# Editing a nanobody against primosomal replication protein N

The target is primosomal replication protein N from a gammaproteobacterium, possibly a single domain of it. The site is a surface of strands mixing hydrophobic and charged side chains, together with nearby loop residues. The binder is a 115-residue nanobody with three binding loops, CDR1 to CDR3.

Target sequence: MTDVPANVLVIEGLVVQPPEIRVSPAGIPISRFAIEHLSMCEEAGLPREVRFRLAVVATGEDLRPQVAELQAGRRIRVQGFLARAGFRSAEHSLVLHAQSIEILHDANR

Starting nanobody: EVQLVESGGGLVQTGDSLRLSCAASGSTYGISQMAWFRQAPGKQRELVARVGSDGSTSYADFAKVRFTISRDTAKQTVYLQMSSLRPEDTAVYYCAVVRGLRIYWGQGTQVTVSS

The predicted pose of the binder on its target:
């Protein structure tokens, strides 16, 4: 099935703090954390420094190995979809639901 | 700390080419982006071009045709090849890098293009 509306975000950032991990009544791990993103972009011909924090949730056993490596300052790339933070959250309160997490190990040591 | 050293600026004539270099040294692990900016007298500093750690590039509209950014990852050096230079390209050109949650700037190199 390829007719699903697009909702994909790929983003890099540094983990802000270790994830908060809960287990649902069904036994499914739910890990919540945030990343901080910094880049230099151009918008409408003008330079733009882009810095923000983004909440991330990682659900399920498949992501548990990557979640276990998350600590403050760890550089990661996350791919997933955006959704509202909660039922009663403001319409613009978004969270990235991770489908993959790549730990970016820097080669310059 | 990252230290950035630009070189290659100077006085040239309209139509000339010039290659700028910027070498990053110090704590250079984790550089996610390298870029060139420029600032002409009395104007706001503006992005010229940027290159990510994956080699992807992006250019300001004025630079797309005449300028090429490139990166030598082994040397942690970023280059700006400028061709068909015009007087309006006269500016101080600054190297910048993003590492972690910091942006580091070089001291700048002057490019002056005479008629």
């Amino acid at each position: 099935m390829t007719d699903v509306p697009a909702n994909v975000l790929v983003i890099e950032g540094l983990v802000v703090q270790p994830p908060e991990i809960r287990v649902s009544p069904a036994g499914i791990p739910i890990s919540r954390f945030a990343i901080e993103h910094l880049s230099m972009c151009e918008e409408a011909g003008l330079p733009r420094e882009v810095r923000f924090r983004l909440a991330v949730v990682a659900t399920g056993e498949d992501l548990r190995p990557q979640v276990a490596e998350l600590q403050a300052g760890r550089r990661i790339r996350v791919q997933g979809f955006l959704a509202r933070a909660g039922f009663r959250s403001a319409e613009h309160s978004l969270v990235l639901h991770a489908q993959s997490i790549e730990i970016l190990h820097d080669a310059n040591r | 700390e990252v230290q950035l050293v630009e070189s290659g600026g100077g006085l040239v004539q309209t139509g000339d080419s010039l290659r700028l270099s910027c070498a990053a040294s110090g704590s250079t692990y984790g550089i996610s982006q390298m870029a060139w900016f420029r600032q002409a007298p009395g104007k706001q500093r503006e992005l010229v071009a940027r290159v990510g750690s994956d080699g992807s590039t992006s250019y300001a509209d004025f630079a797309k045709v005449r300028f090429t950014i490139s990166r030598d990852t082994a040397k942690q050096t970023v280059y700006l090849q400028m061709s068909s230079l015009r007087p309006e390209d006269t500016a101080v050109y600054y190297c910048a890098v993003v590492r972690g949650l910091r942006i580091y700037w070089g001291q700048g190199t002057q490019v002056t293009v005479s008629s």

Every structure and binding outcome here is computed rather than measured. Numbering runs sequentially along each chain, without an antibody scheme. Edits are always to the binder, and each variant is compared with the parent sequence, the best design so far.

## Variant 1

Q: The starting nanobody has no reliably modelled position on the target. Does changing Gly100 to Arg and Arg102 to Thr, both in CDR3, improve binding?

A: Yes, an improvement is predicted, and both edits carry forward. Arg100 lies against target Leu14 and hydrogen-bonds to the backbone of Gly73, while Thr102 grazes target Leu38. Arginine's long stem and polar tip plausibly suit this mixed surface, though the edits share the credit.

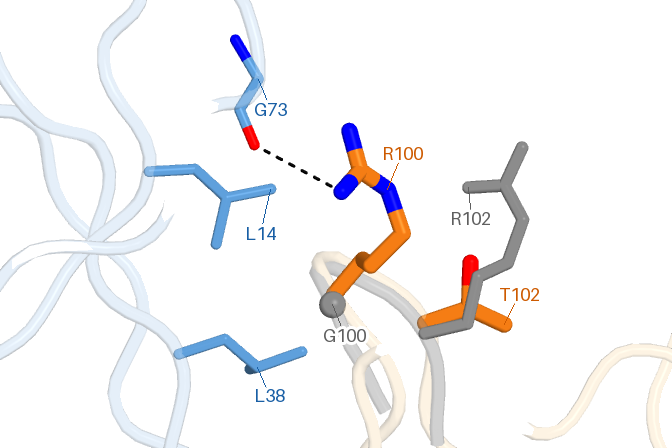
Gly100 to Arg and Arg102 to Thr near target Leu14, Leu38 and Gly73, with old side chains gray, new ones orange and target residues blue. In every panel, a dashed line is a polar contact in that particular model; only those that persist from model to model count as bonds in the text.

## Variant 2

Q: In CDR1, Ser32 brushes target Arg75 and Ala35 brushes Met40. Arg100 meets target Leu14 and Gly73. Would Ser32 to Ala, Ala35 to Asp and Arg100 to Met bind less well than the parent?

A: Yes, far less well in the prediction, which finds no dependable pose. Methionine lacks arginine's hydrogen-bonding tip, and aspartate puts a charge beside a hydrophobic target residue. Either could be responsible.

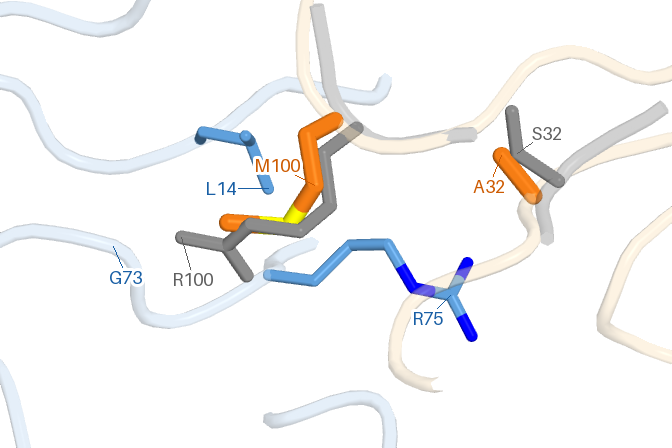
Arg100 to Met and Ser32 to Ala, with target Leu14, Gly73 and Arg75.

## Variant 3

Q: Val98 in CDR3 rests against target Leu38 and Met40. Compared with the parent, has Val98 to Arg improved binding?

A: No, predicted binding has declined sharply, and the nanobody cannot be placed reliably. This single edit suggests that the hydrophobic patch has no room for a long, charged side chain.

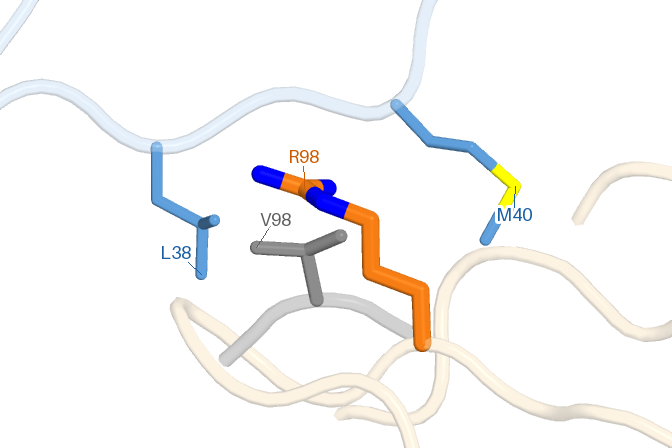
Val98 to Arg, with target Leu38 and Met40.

## Variant 4

Q: Tyr29 in CDR1 leans on target Asp106, while Gly52 in CDR2 has no lasting contact. Do Tyr29 to Asp and Gly52 to Asn damage the interface?

A: No, predicted binding holds, and the parent stays. Asp29 still touches target Asp106, bringing like charges together, and Asn52 finds no partner. Gln33 loses its packing with target Met40, and Ser53 its hydrogen bond to target Arg75. The contacts don't explain why this costs so little.

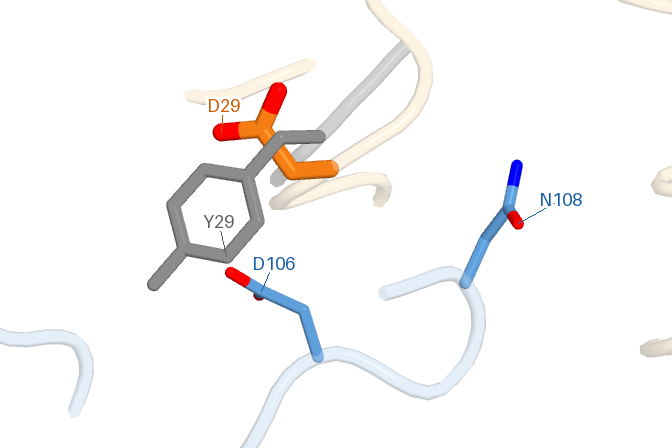
Tyr29 to Asp, with target Asp106 and Asn108.

## Variant 5

Q: Gly30's backbone hydrogen-bonds to target Asp106, and Ala35 grazes Met40. Arg50 in CDR2 bonds to the backbone of target Met40 and touches Cys41. Do Gly30 to Thr, Ala35 to Ile and Arg50 to Met represent an improvement?

A: Yes, a predicted improvement, and all three join the parent. Thr30 keeps the backbone bond, Ile35 sits against target Met40, and Met50 covers Met40 and Cys41. Hydrophobic side chains probably suit this sulfur-containing pair.

The pose also shifts, which further blurs the credit. Arg100 gains a salt bridge to target Asp106, and Ile103 leaves target Met40. Asp54 moves away from both a like charge, target Glu12, and its salt bridge with target Arg77.

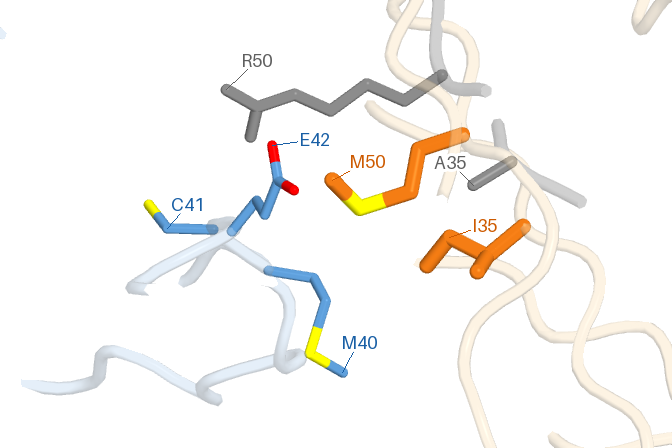
Arg50 to Met and Ala35 to Ile, with target Met40, Cys41 and Glu42.

## Variant 6

Q: Gln33 in CDR1 touches target Met40 and hydrogen-bonds to its backbone. Leu101 in CDR3 lies against target Leu14 and Glu36, its backbone bonding to Arg51. Would Gln33 to Tyr and Leu101 to Gln bind less well?

A: Yes, much less well by prediction, with no trustworthy pose. Tyrosine may be unable to copy glutamine's hydrogen bond, and Gln101 may fit target Leu14 poorly.

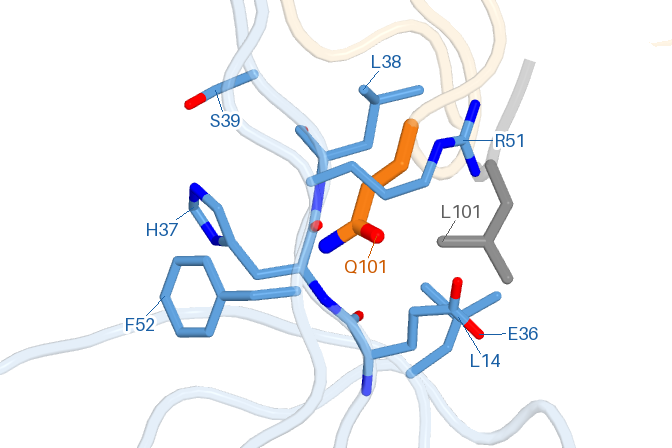
Leu101 to Gln overlaid on the parent's pose, with target residues including Leu14, Glu36 and Arg51.

## Variant 7

Q: Tyr59 in CDR2 skims target Glu42. Arg100 and Leu101 both cover target Leu14, with Arg100 also reaching Gly73 and Asp106. Have Tyr59 to Arg, Arg100 to His and Leu101 to Tyr improved binding?

A: No, computed binding has fallen steeply, and the placement becomes uncertain. Histidine is shorter than arginine and mostly neutral, so it probably cannot keep the salt bridge. Tyrosine may also crowd leucine's space.

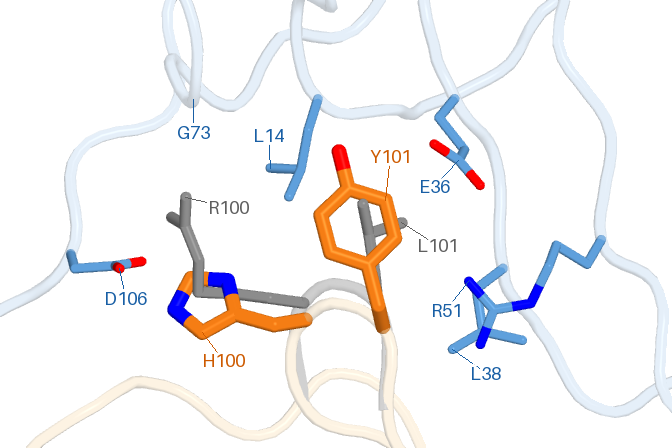
Leu101 to Tyr and Arg100 to His, with target residues including Leu14, Glu36, Gly73 and Asp106.

## Variant 8

Q: Tyr29 and Arg100 both meet target Asp106, and Leu101 meets Leu14, Glu36 and Arg51. Do Tyr29 to Gly, Arg100 to Asp and Leu101 to Ile damage the interface?

A: Yes, predicted binding suffers badly, and no convincing complex forms. Asp100 would swap attraction to target Asp106 for repulsion, a likely culprit. Even the mild change to isoleucine cannot be judged separately.

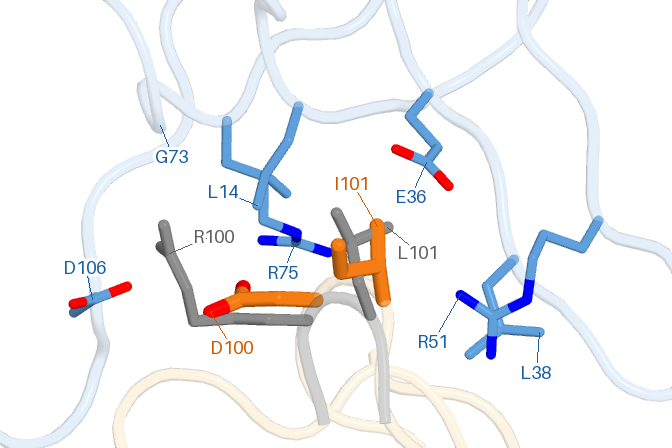
Leu101 to Ile and Arg100 to Asp, with target residues including Leu14, Arg51 and Asp106.

## Variant 9

Q: Thr28 in CDR1 lightly touches target Ala107 and Asn108, while Tyr29 rests on Asp106. Do Thr28 to Lys and Tyr29 to Arg improve binding?

A: No, predicted binding is neither better nor worse, so neither edit is kept. Lys28 grazes target Asp106 and Asn108, and Thr30 now touches target Arg75. Arg29 forms a salt bridge with target Asp106, but Arg100 loses its own, so the gain may be only a trade.

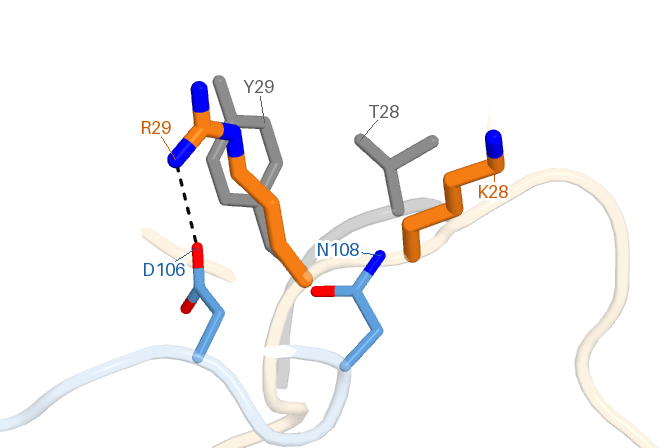
Tyr29 to Arg and Thr28 to Lys, with target Asp106 and Asn108.

## Variant 10

Q: Asp54 in CDR2 now has no persistent contact with the target. Would Asp54 to Gly bind less well than the parent?

A: No, it is predicted to bind better, and it becomes the parent. Gly54 has no steady partner either, so contacts don't explain the gain. Glycine might ease the loop's turn, or shedding a charge might help.

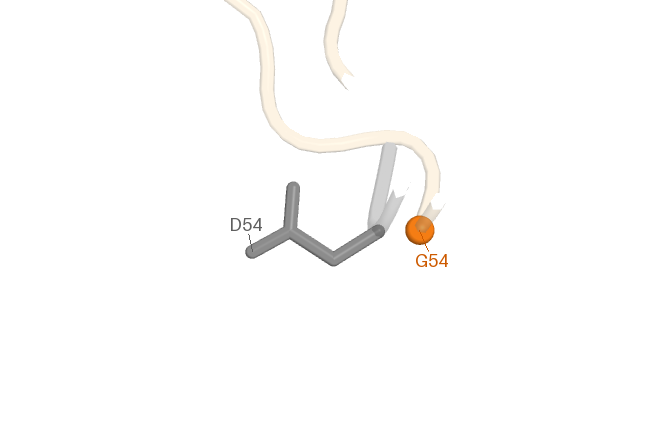
Asp54 to Gly, with no target residue near enough to show.

## Variant 11

Q: Tyr29 still lies against target Asp106. Has Tyr29 to His improved binding?

A: No, predicted binding has declined. His29 keeps the contact, but Thr30 loses a hydrogen bond to target Asp106, and framework Leu47 parts from target Pro47. Since variants with Asp or Arg here held level, a subtle repositioning seems likelier than a strict need for tyrosine.

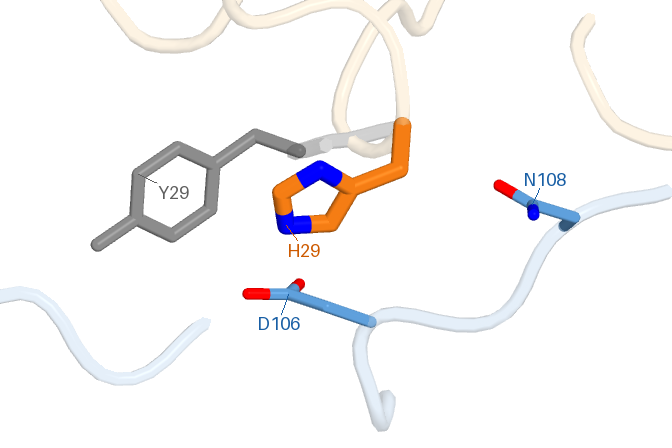
Tyr29 to His, with target Asp106 and Asn108.

## Variant 12

Q: Tyr29 touches target Asp106, Leu101 sits on Leu14 and Glu36, and Thr102 brushes Leu38. Do Tyr29 to Phe, Leu101 to Lys and Thr102 to Asp damage the interface?

A: Yes, modelled binding suffers greatly, leaving no reliable pose. Lysine could in principle pair with target Glu36, but both CDR3 edits put charges beside target leucines, which may cost more.

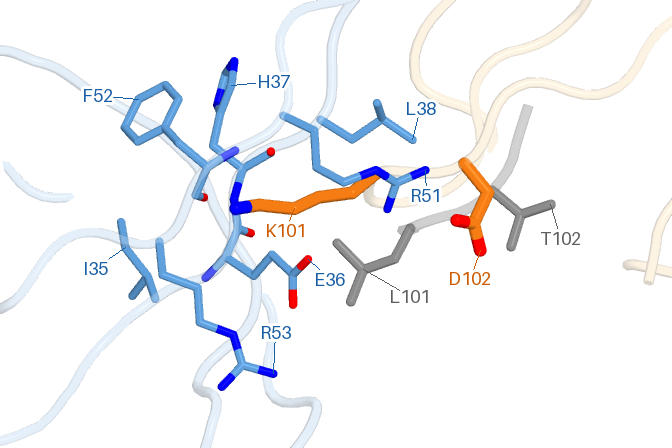
Leu101 to Lys and Thr102 to Asp overlaid on the parent's pose, with target residues including Glu36, Leu38 and Arg51.

## Variant 13

Q: Neither Tyr59 in CDR2 nor Arg99 in CDR3 holds a steady target contact in this parent. Do Tyr59 to Ile and Arg99 to Val represent an improvement?

A: Yes, the prediction improves, and both carry forward. Neither new residue engages the target consistently, but Thr30 gains a hydrogen bond to the backbone of target Ala107. The benefit is presumably indirect, perhaps through loop shape.

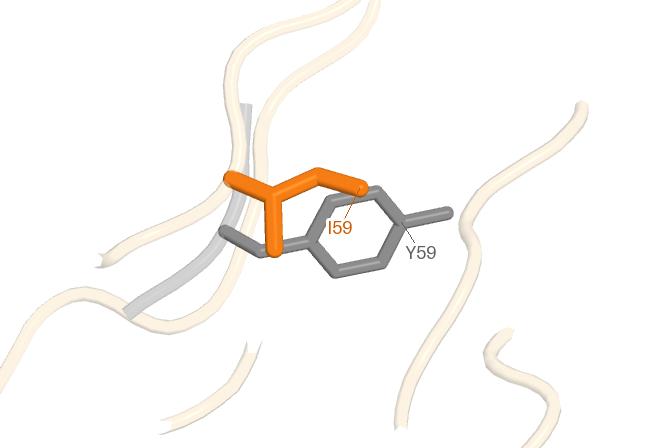
Tyr59 to Ile, with no target residue within drawing range.

## Variant 14

Q: Thr30 hydrogen-bonds to target His105, Asp106 and Ala107. Ile35 touches target Met40, and Ile103 in CDR3 touches Leu38 and Glu49. Would Thr30 to Gln, Ile35 to Phe and Ile103 to Lys bind less well?

A: Yes, far less well, as computed. Gln30 merely rests on target Asp106, without threonine's hydrogen bonds. Phe35 stays on target Met40, while Lys103 leaves Leu38, touches Met40 and forms a salt bridge with Glu49. That new ion pair apparently cannot offset the losses.

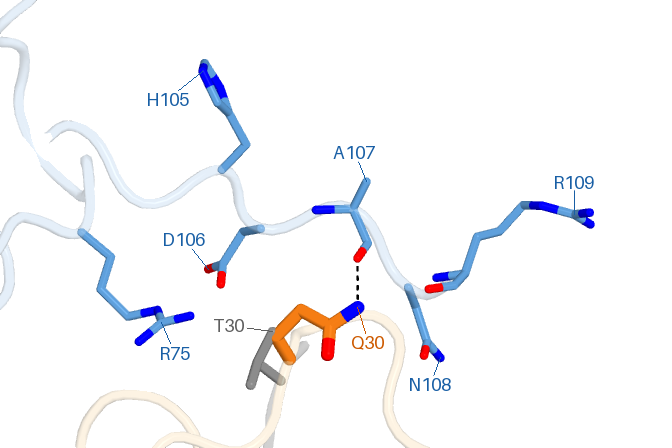
Thr30 to Gln, with target Arg75 and the stretch from His105 to Arg109.

## Variant 15

Q: Tyr29 contacts target Asp106, Thr102 skims Leu38, and Ile103 lies against Leu38 and Glu49. Have Tyr29 to Trp, Thr102 to Val and Ile103 to Thr improved binding?

A: No, binding is predicted to decline. Trp29 touches target Asp106 and Arg109, its backbone bonding to Asn108, and Val102 still only skims Leu38. Thr103 hydrogen-bonds to target Glu49 but gives up Leu38, as Lys103 did. That hydrophobic contact may be worth more than a polar one.

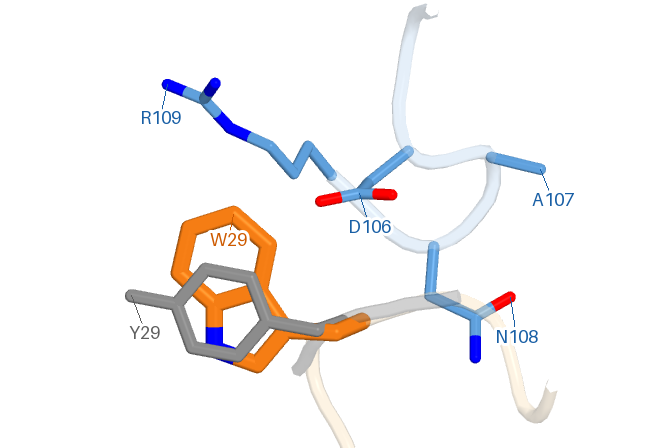
Tyr29 to Trp, with target Asp106 through Arg109.

## Variant 16

Q: Tyr29 leans on target Asp106, and Arg100 links target Leu14, Gly73 and Asp106. Do Tyr29 to Asp and Arg100 to Gly damage the interface?

A: Yes, predicted binding suffers heavily. Gly100 only grazes target Leu14 and Leu38, and Asp29 sets a like charge near Asp106. Thr28 and Thr30 lose hydrogen bonds to target Asp106, Ala107 and Asn108. Asp29 was tolerated in variant 4, so it may be costlier without Arg100's positive charge nearby.

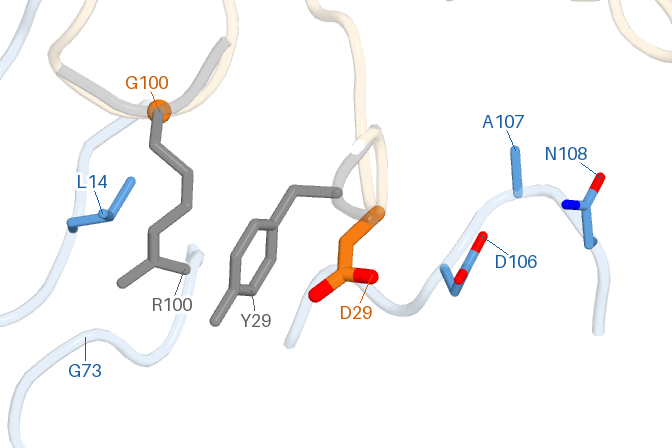
Arg100 to Gly and Tyr29 to Asp, with target residues including Leu14, Gly73 and Asp106.

## Variant 17

Q: The backbone of Ser27 in CDR1 hydrogen-bonds to target Asn108. Does Ser27 to Thr improve binding?

A: No, the prediction is about level, and the parent stays. Thr27 has no lasting contact, and the bonds from Thr28 to target Asn108 and Thr30 to target Ala107 disappear. These outer hydrogen bonds seem to contribute little.

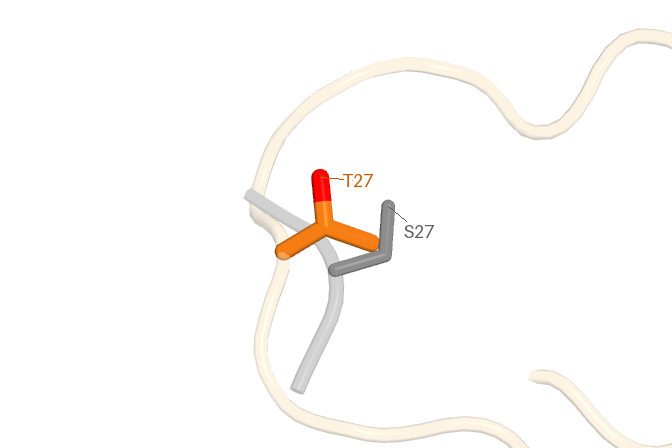
Ser27 to Thr, with no target residue close enough to draw.

## Variant 18

Q: Thr30 bonds to target His105, Asp106 and Ala107, while Arg100 meets Leu14, Gly73 and Asp106. Would Thr30 to Ser and Arg100 to Gly bind less well?

A: Yes, less well in the prediction. Ser30 hydrogen-bonds to target Arg75 instead and touches Asp106, while Gly100 just brushes Leu14 and Leu38. Thr28, Tyr29 and Gln33 lose contacts with target Asn108, Asp106 and Ser39, respectively. Removing arginine probably contributes, as in variant 16.

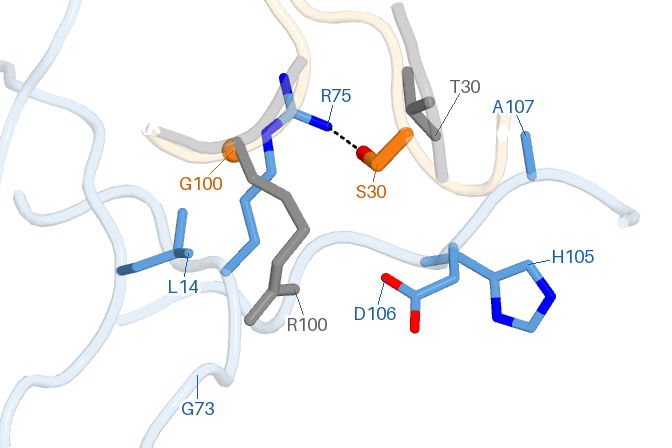
Thr30 to Ser and Arg100 to Gly, with target residues including Leu14, Arg75 and Asp106.

## Variant 19

Q: Tyr29 rests on target Asp106, and Ser32 grazes Arg75. Have Tyr29 to Ser and Ser32 to Gly improved binding?

A: No, predicted binding has dropped a long way. Ser29 makes only glancing contact with target Asp106 and Asn108, and Gly32 has no steady partner. Thr28's backbone bond to target Asn108 and Arg100's salt bridge also vanish. Together, the smaller residues may leave CDR1 too loose.

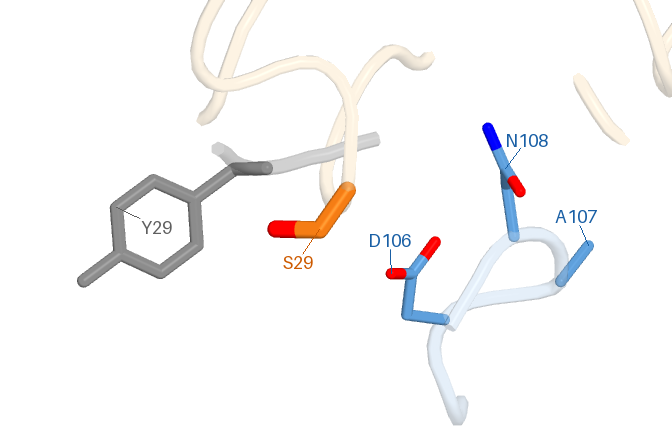
Tyr29 to Ser, with target Asp106, Ala107 and Asn108.

## What this target wants

The best design is variant 13, which also carries the edits of variants 1, 5 and 10. Its predicted binding is far better than the start's, though the modelled interface earns only moderate confidence.

Final nanobody: EVQLVESGGGLVQTGDSLRLSCAASGSTYTISQMIWFRQAPGKQRELVAMVGSGGSTSIADFAKVRFTISRDTAKQTVYLQMSSLRPEDTAVYYCAVVVRLTIYWGQGTQVTVSS

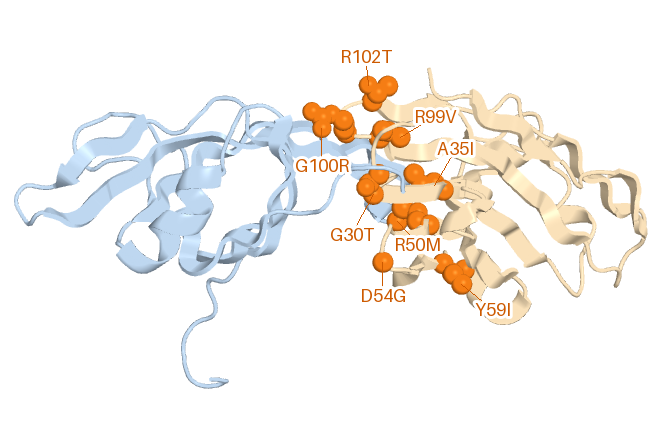
The whole final complex, target pale blue and binder pale orange, with side chains that differ from the start as orange spheres.

The predictions favor hydrophobic cover for the target's strands. Binder Ile35, Met50 and framework Phe37 surround target Met40, with Gln33 bonding to its backbone. Val98 and Ile103 cover target Leu38, Leu101 covers Leu14, and framework Leu47 meets target Glu42 and Pro47. Every variant replacing Leu101 loses its pose, although none changes it alone.

For the target's loop, the predictions favor a long, positive Arg100 reaching from Leu14 to Asp106, and a Thr30 hydrogen-bonding to the loop's backbone. Tyr29 is unbeaten, though its position tolerates some change. Away from the interface, Gly54 is favored, as are Ile59 and Val99 together.

The predictions argue against placing charges on the hydrophobic patch, most clearly at binder position 98, against replacing Arg100, and against trading hydrophobic contact at position 103 for a polar bond.